How does a small helical protein grip a surface where greasy side chains lie among amides and charges? It has to cover the hydrophobic patches while giving the polar groups it buries new partners in exchange for water. That is the problem posed by this site on a phage gp6-like head-tail connector protein from Gammaproteobacteria.

The target sequence: MVTLEQVKFQCRIEHEDEDALLAGYMAAARDHIQQHIDRTIYELAVPEDDEYGVIDNASIDQATLLIVGHWYAHREAVSESSMIEVPMGAKALLQPYRRMGT

The starting design, a 92-residue minibinder: DPLYVDMFQEAQEEHGALFQEKMASGEGDPTEIMLEYIKENKKLFEKMLEAAKKNGADPELIEALEEAIEDLEDNIEYLEEYIAKKKAAANQ

This is the structural model for those sequences.
């Protein structure tokens, strides 16, 4: 699981002034990843009634960091259309976890 | 190939659960726990990269794994320096 502290180290941030912005990016990144792989990400255990759930893992964590890092680096130019796009490297890390082999 | 990814995914899930358990316990320095976690993640990505090359995985996946390893190496170096500075300040 990606934490706010981990995101701040990814972005080389040593202050607290942008914690709310980063938390928003983290939530949006999780949402984008779940939509991209068509699965729900769980931190500890997949519920029995969610056949397609996945446990959070290092590949999903790295994809999250790449996405948030990309949005943060371009934050003055970020828009709704910019935040729809996922970096190519993040998409590649997520490919093995996509539902139905898509 | 999905099969080799499933084998490494099991290993990654175990390390993630241990990280979350240590962070939730409140025991130890959270930054040092994170450093240990990202070092283990780097080792897992290195194993995935070797498997991907041997199995002829897509060039995009191979490049992404290589870039992920480089990113983790940079973060490890930064985090080690950060921890060293924090310890030096505490020992003044």
């Amino acid at each position: 699981m990606v934490t706010l502290e981990q995101v701040k180290f990814q972005c080389r941030i040593e202050h607290e002034d942008e914690d709310a912005l980063l938390a928003g990016y983290m939530a949006a990144a999780r949402d984008h990843i779940q939509q991209h792989i068509d699965r729900t990400i769980y931190e500890l255990a997949v519920p029995e009634d969610d056949e397609y759930g996945v446990i959070d893992n290092a590949s999903i964590d790295q994809a999250t960091l790449l996405i948030v890092g990309h949005w943060y680096a371009h934050r003055e130019a970020v828009s709704e259309s910019s935040m729809i796009e996922v970096p190519m490297g993040a998409k590649a890390l997520l490919q093995p976890y996509r539902r139905m082999g898509t | 190939d999905p099969l080799y990814v499933d084998m490494f995914q099991e290993a990654q899930e175990e390390h993630g659960a241990l990280f979350q358990e240590k962070m939730a316990s409140g025991e130890g320095d959270p930054t040092e726990i994170m450093l240990e976690y990202i070092k283990e993640n780097k080792k897992l990505f290195e194993k995935m990269l070797e498997a991907a090359k041997k199995n002829g995985a897509d060039p995009e996946l191979i490049e992404a794994l290589e870039e992920a390893i480089e990113d983790l190496e940079d973060n490890i170096e930064y985090l080690e320096e950060y921890i060293a500075k924090k310890k030096a300040a505490a020992n003044q």

All structures here, and whether each change helps or harms binding, are computed predictions that no measurement has checked. Every mutation is in the binder, and each trial is compared with the reference, the best design up to that point.

What happens with tyrosine in place of both Val5 and Asp74? The pair is predicted to destabilize the complex. In the reference, Val5 on helix 1 rests against the target's Pro96, and Asp74 on helix 3 grazes the target's Arg12. The variant cannot be placed reliably on the target, so what the rings do is unknown.

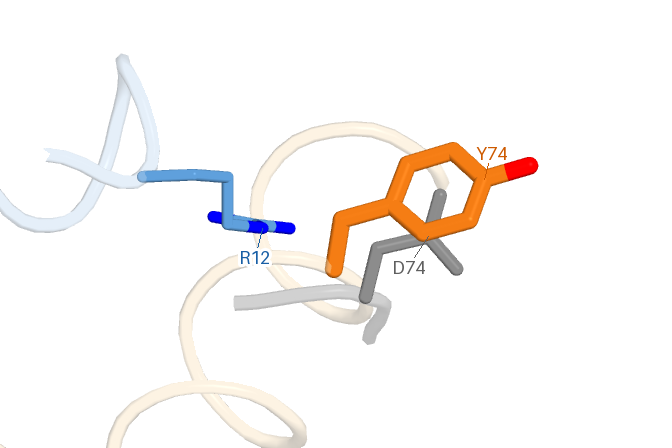
Tyrosine in place of Asp74, overlaid on the reference pose, with the old side chain gray, the new one orange and the target's Arg12 blue. Here and below, any dashes link polar atoms that lie close in one sampled model; the text follows the consensus of the predictions, so the two can differ.

What about phenylalanine in place of Tyr37, with asparagine in place of Glu60? The modelled interface deteriorates sharply. Tyr37 on helix 2 hydrogen-bonds to the target's Asp61, while Glu60 on helix 3 brushes the target's Met88 and Ala92. The mutations remove a hydroxyl and a charge, but with no dependable pose, neither loss can be named as the cause.

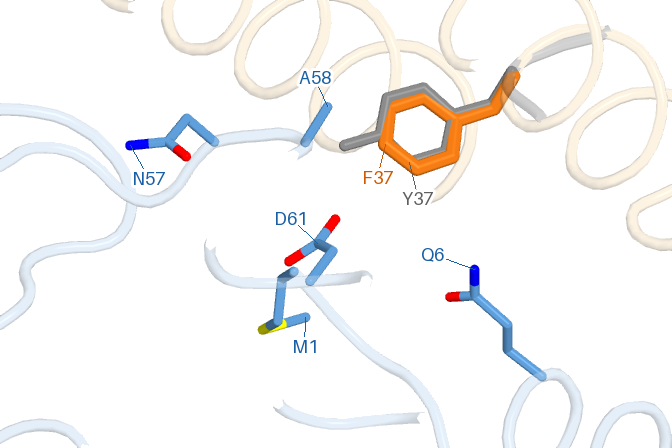
Phenylalanine in place of Tyr37, overlaid on the reference pose near the target's Gln6, Ala58 and Asp61.

How does the design fare with isoleucine in place of Phe19 and tyrosine in place of Phe45? These mutations are predicted to destabilize the complex greatly, leaving its geometry uncertain. Phe19 on helix 1 only skims the target's Met1, whereas Phe45 on helix 2 nestles against the target's Ala58, Ser59 and Gln62. Burying a hydroxyl there could be costly, though the isoleucine may contribute too.

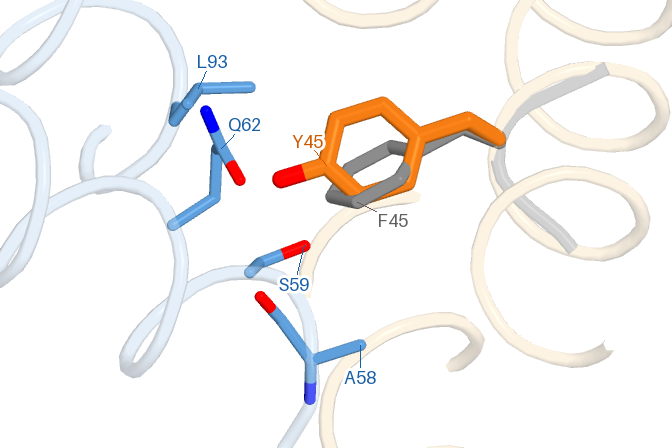
Tyrosine in place of Phe45, overlaid on the reference pose beside the target's Ala58, Ser59 and Gln62.

What follows from methionine in place of Val5 and leucine in place of Ala68? The modelled interface deteriorates, and no clear pose emerges. Val5 meets the target's Pro96, and Ala68 on helix 3 lies against the target's Gln62. Both replacements are larger, so crowding is a plausible cause. The starting design remains the reference.

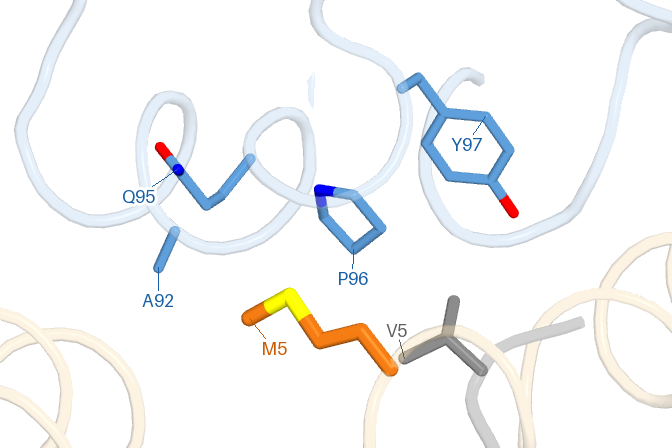
Methionine in place of Val5, near the target's Gln95, Pro96 and Tyr97.

What do glutamine in place of Glu13 and tyrosine in place of Ile38 bring? The modelled interface improves greatly, and this variant becomes the reference. Position 13 on helix 1 touches the target's Ile55 before and after. Ile38 on helix 2 has no lasting target contact, but the longer tyrosine just reaches the target's Gln6 and Leu65. The binder's Tyr4 also settles against the target's Pro96. These modest contacts do not fully explain so large a gain.

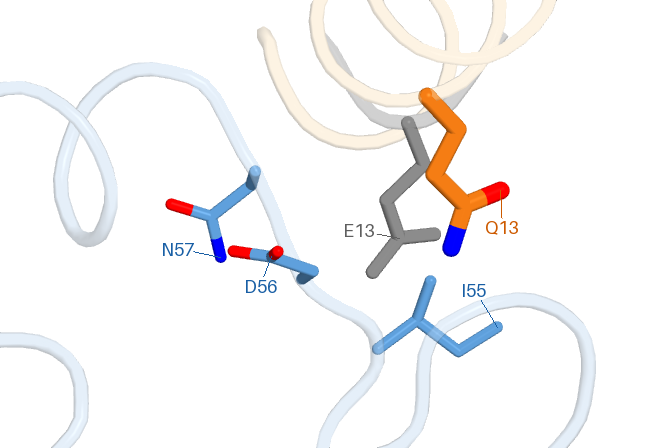
Glutamine in place of Glu13, with the target's Ile55, Asp56 and Asn57.

How does this reference respond to methionine in place of Val5 and lysine in place of Thr31? The change is predicted to destabilize the complex. Lys31 on helix 2 keeps threonine's contact with the target's Phe9 and adds a salt bridge to its Glu5. However, Val5 here touches the target's Pro96 and Tyr97, and methionine keeps only the proline. The binder's Tyr4 and Leu61 lose that same proline, and its Asp71 loses the target's Leu66. The salt bridge apparently does not repay the lost packing.

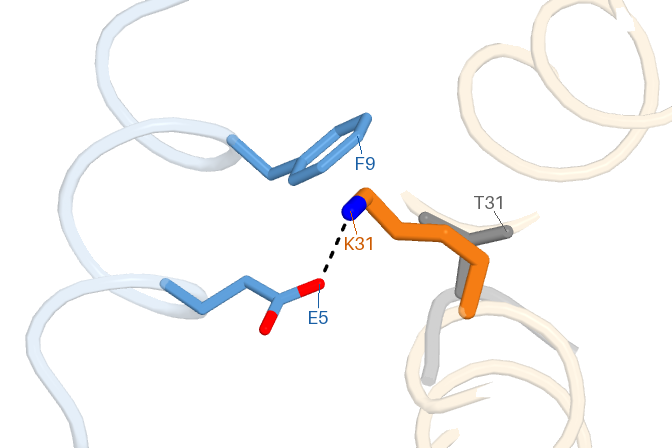
Lysine in place of Thr31, with the target's Glu5 and Phe9.

And with asparagine in place of Thr31 and isoleucine in place of Ala64? The modelled interface deteriorates severely, with no trustworthy pose. Thr31 leans on the target's Phe9, and Ala64 on helix 3 fits against the target's Gly89, Ala92 and Leu93. Small residues let helices approach closely, so a branched isoleucine may wedge them apart, although its effect is not isolated.

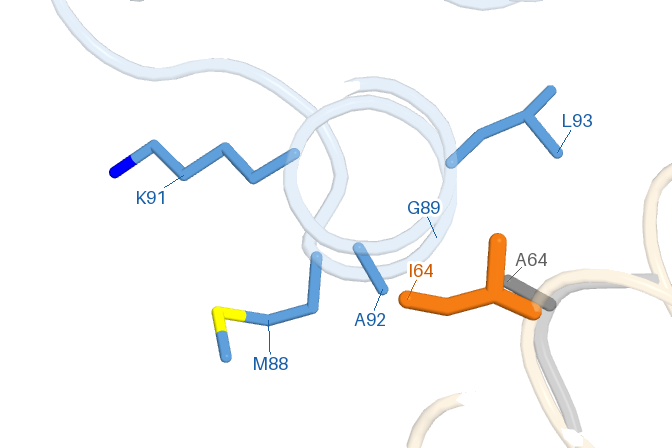
Isoleucine in place of Ala64, overlaid on the reference pose by the target's Gly89, Ala92 and Leu93.

What does leucine do in place of both Tyr4 and Tyr38? It is predicted to destabilize the complex. Tyr4 on helix 1 reaches the target's Pro96, and Tyr38 brushes the target's Gln6 and Leu65, but neither leucine holds a contact. The binder's Asp71 also slips off the target's Leu66. Leucine may be too short at one or both positions.

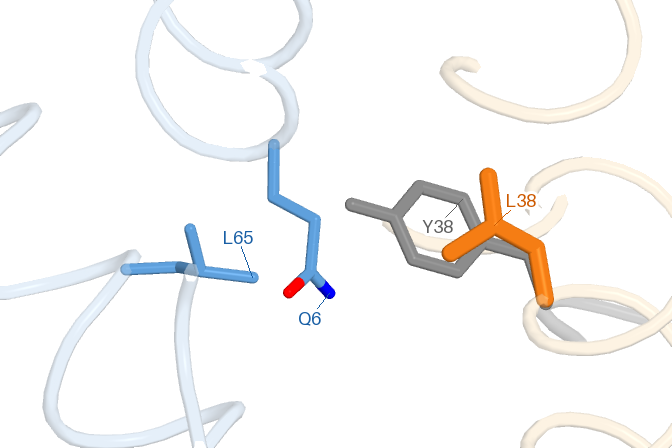
Leucine in place of Tyr38, with the target's Gln6 and Leu65.

What comes of serine in place of Asp1 and glutamate in place of Gln13? The pair is predicted to stabilize the complex, and both mutations are carried forward. Position 1, in a loop, has no persistent target contact either way, position 13 stays against the target's Ile55, and the binder's Tyr4 loses the target's Pro96. The contacts do not explain the gain. Since Glu13 is restored, however, Tyr38 looks the likelier source of the earlier improvement.

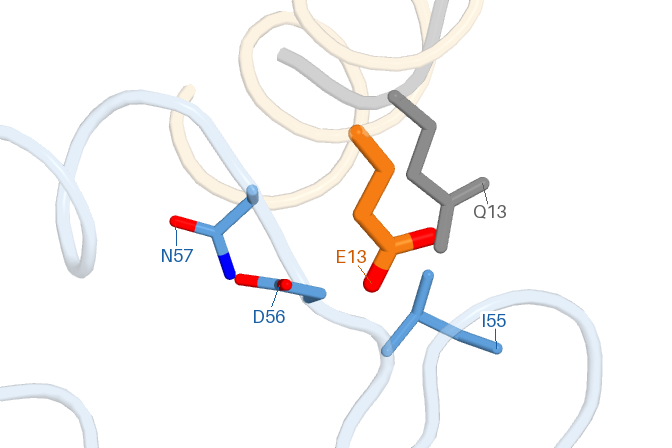
Glutamate in place of Gln13, with the target's Ile55, Asp56 and Asn57.

How do histidine in place of Met34 and glutamate in place of Tyr78 fare? The modelled interface deteriorates steeply, and the binder finds no convincing position. Met34 on helix 2 lies across the target's Glu5, Gln6 and Phe9. Tyr78 on helix 3 presses on the target's Phe9 and Arg12 and hydrogen-bonds to its Glu14. More polar replacements probably cover the phenylalanine poorly, and the new glutamate could repel the target's Glu14.

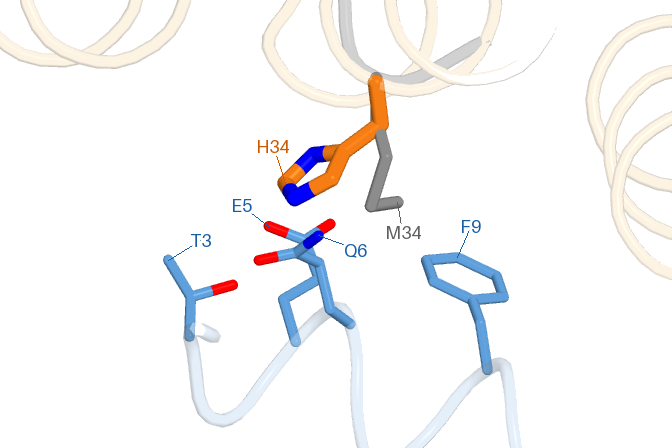
Histidine in place of Met34, overlaid on the reference pose near the target's Glu5, Gln6 and Phe9.

What of arginine in place of Met34, with glutamine in place of Leu72? This trial is predicted to destabilize the complex strongly. Of methionine's partners on the target, arginine keeps only a faint touch on Gln6. On helix 3, Leu72 sits against the target's Gln62, which glutamine hardly reaches. The binder's Leu61 shifts from the target's Pro96 to Ala92, while the binder's Phe19 and Ala64 lose the target's Gln6 and Ala92, respectively. Giving up these hydrophobic side chains seems to loosen the fit widely.

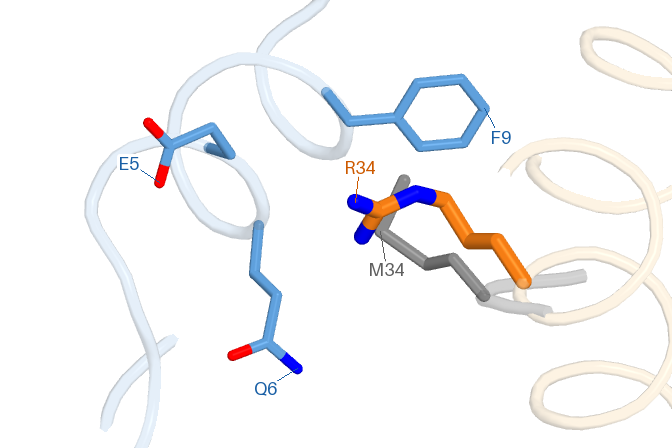
Arginine in place of Met34, with the target's Glu5, Gln6 and Phe9.

What if phenylalanine stands in place of both Gln12 and Asp71? The modelled interface deteriorates drastically, leaving no reliable pose. Gln12 on helix 1 lies along the target's Asn57, Ala58 and Ser59, with a hydrogen bond between its backbone and that of Ala58. Asp71 on helix 3 hydrogen-bonds to the target's Gln10 and Gln62 and touches its Leu66. A phenyl ring cannot make those side-chain bonds and may leave the target's amides unpartnered.

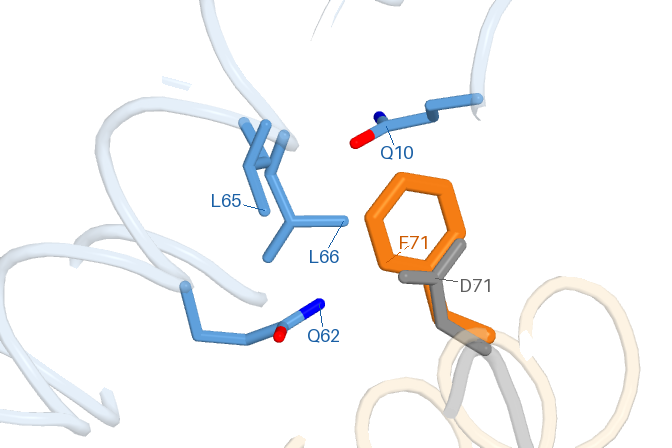
Phenylalanine in place of Asp71, with the target's Gln10, Gln62 and Leu66.

How about tryptophan in place of Gln12 and serine in place of Asn75? They are predicted to destabilize the complex greatly, and the pose is unresolved. Tryptophan may be too bulky for glutamine's place beside the target's Ala58. Asn75 on helix 3 hydrogen-bonds to the target's Gln10 and Arg12, which the shorter serine may fail to bridge.

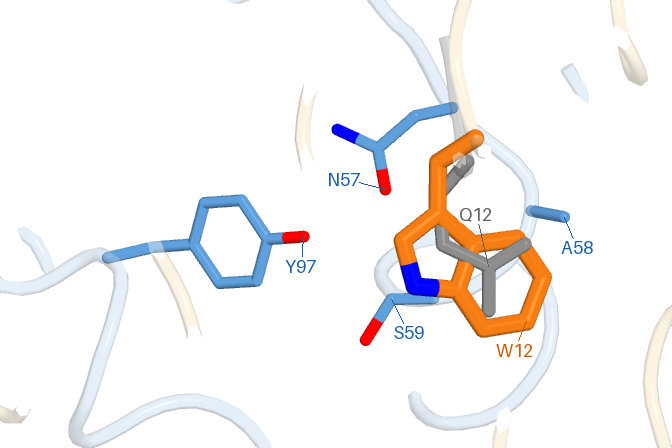
Tryptophan in place of Gln12, overlaid on the reference pose by the target's Asn57, Ala58, Ser59 and Tyr97.

What results from serine in place of Asp71 and glutamate in place of Leu72? The modelled interface deteriorates badly, with no credible placement. The carboxylate that bonds to the target's Gln10 and Gln62 disappears, and another appears where leucine meets that same Gln62. Keeping the charge nearby seems insufficient, perhaps because hydrogen bonds depend on distance and direction.

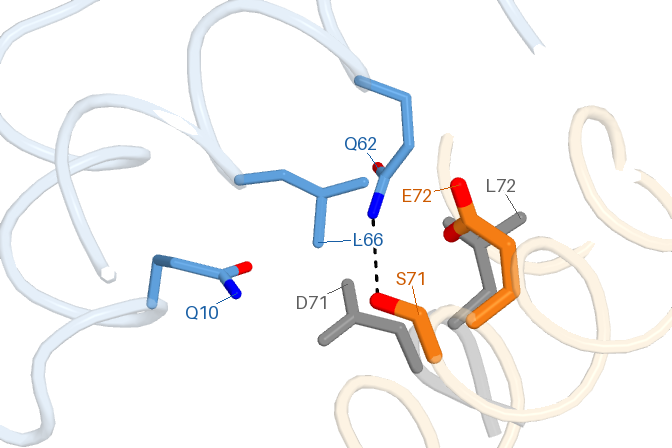
Serine in place of Asp71 and glutamate in place of Leu72, with the target's Gln10, Gln62 and Leu66.

Where do phenylalanine in place of Met34 and glutamate in place of Asp71 lead? They are predicted to destabilize the complex severely, and the new contacts cannot be read with confidence. Position 34, by the target's Phe9, stays hydrophobic, and position 71, by the target's Gln10 and Gln62, stays acidic. Shape or length therefore probably matters at one or both.

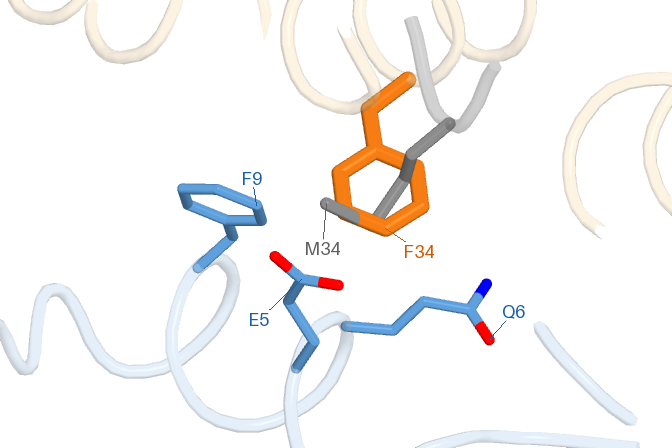
Phenylalanine in place of Met34, with the target's Glu5, Gln6 and Phe9.

What is the effect of tryptophan in place of Gln20 and threonine in place of Asp71? The modelled interface deteriorates sharply. Gln20 on helix 1 only grazes the target's Met1, whereas tryptophan lies against its Met1 and Thr3, and the binder's Asn41 gains the target's Ala58. But Thr71 merely brushes the target's Gln10 and Gln62, without aspartate's hydrogen bonds. That loss probably outweighs the added packing.

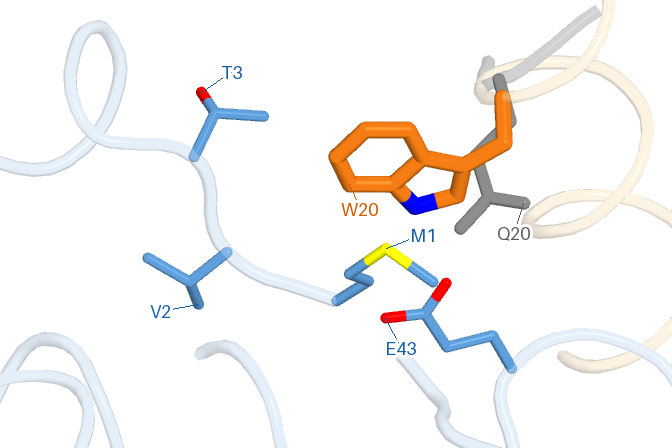
Tryptophan in place of Gln20, with the target's Met1, Val2, Thr3 and Glu43.

What happens with alanine in place of Gly16 and leucine in place of Tyr37? The pair is predicted to stabilize the complex, and both mutations are kept. Neither residue at position 16 holds a target contact, though alanine may steady helix 1. Leu37 gives up tyrosine's contact with the target's Ala58 and hydrogen bond to its Asp61, and just touches its Gln6. Elsewhere, the binder's Phe8 gains the target's Pro96, and the binder's Gln12 hydrogen-bonds to the backbone of the target's Ala58. The binder's Glu13 and Phe19 lose the target's Ile55 and Gln6, respectively. Helix 1 may sit better overall, but neither mutation can be credited alone.

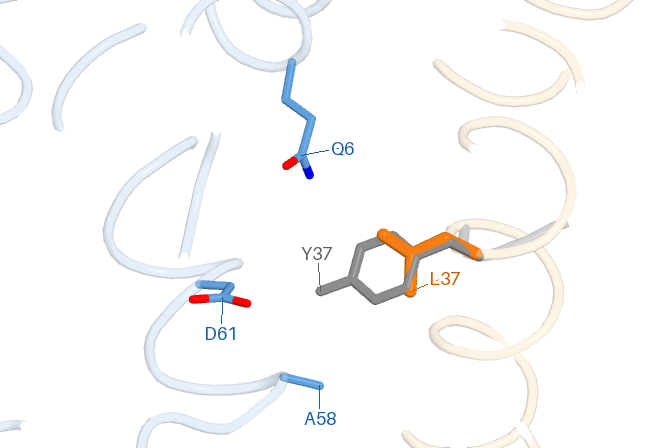
Leucine in place of Tyr37, with the target's Gln6, Ala58 and Asp61.

This variant is the best of the series, with a confidently modelled interface that improves greatly on the start. It differs from the starting design by Ser1, Ala16, Leu37 and Tyr38.

Its sequence: SPLYVDMFQEAQEEHAALFQEKMASGEGDPTEIMLELYKENKKLFEKMLEAAKKNGADPELIEALEEAIEDLEDNIEYLEEYIAKKKAAANQ

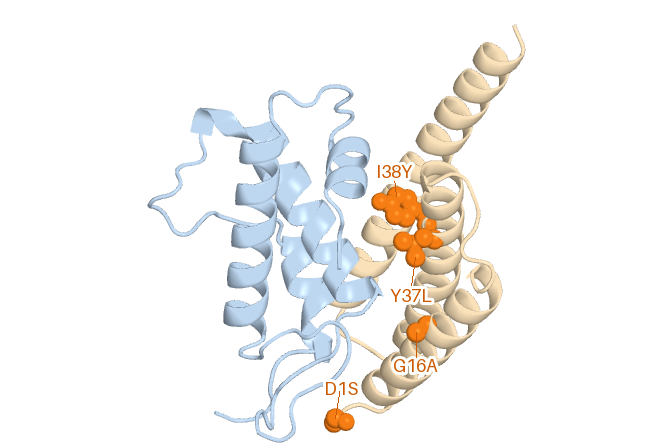
The whole final complex, with the target pale blue, the binder pale orange and the side chains that differ from the start as orange spheres.

What, then, does this target want from a binder? The predictions favor a precise polar center on helix 3, with Asp71 bonding to the target's Gln10 and Gln62, and Asn75 to the target's Gln10 and Arg12. Beside it, they favor mostly hydrophobic cover for the target's Phe9, supplied by the binder's Thr31, Met34, Tyr78, Leu79 and Tyr82. The binder's Phe45 offers a plain ring to the target's Ala58, Ser59 and Gln62, its Phe8 and Leu61 cover the target's Pro96, and its small Ala64 and Ala68 allow a close approach. Further hydrogen bonds run from the binder's Gln12 to the target's Ala58, Ser59 and Tyr97, and from the binder's Tyr38 to the target's Gln6, whereas a bond to the target's Asp61 appears dispensable.

Because the mutations come in pairs, warnings about single binder positions are inferences. Still, the predictions favor leaving Asp71 and Met34 alone, even over chemically similar replacements, and avoiding bulk at positions 12, 64 and 68, polar side chains at 72, and new contacts at the edge that come at the expense of the center.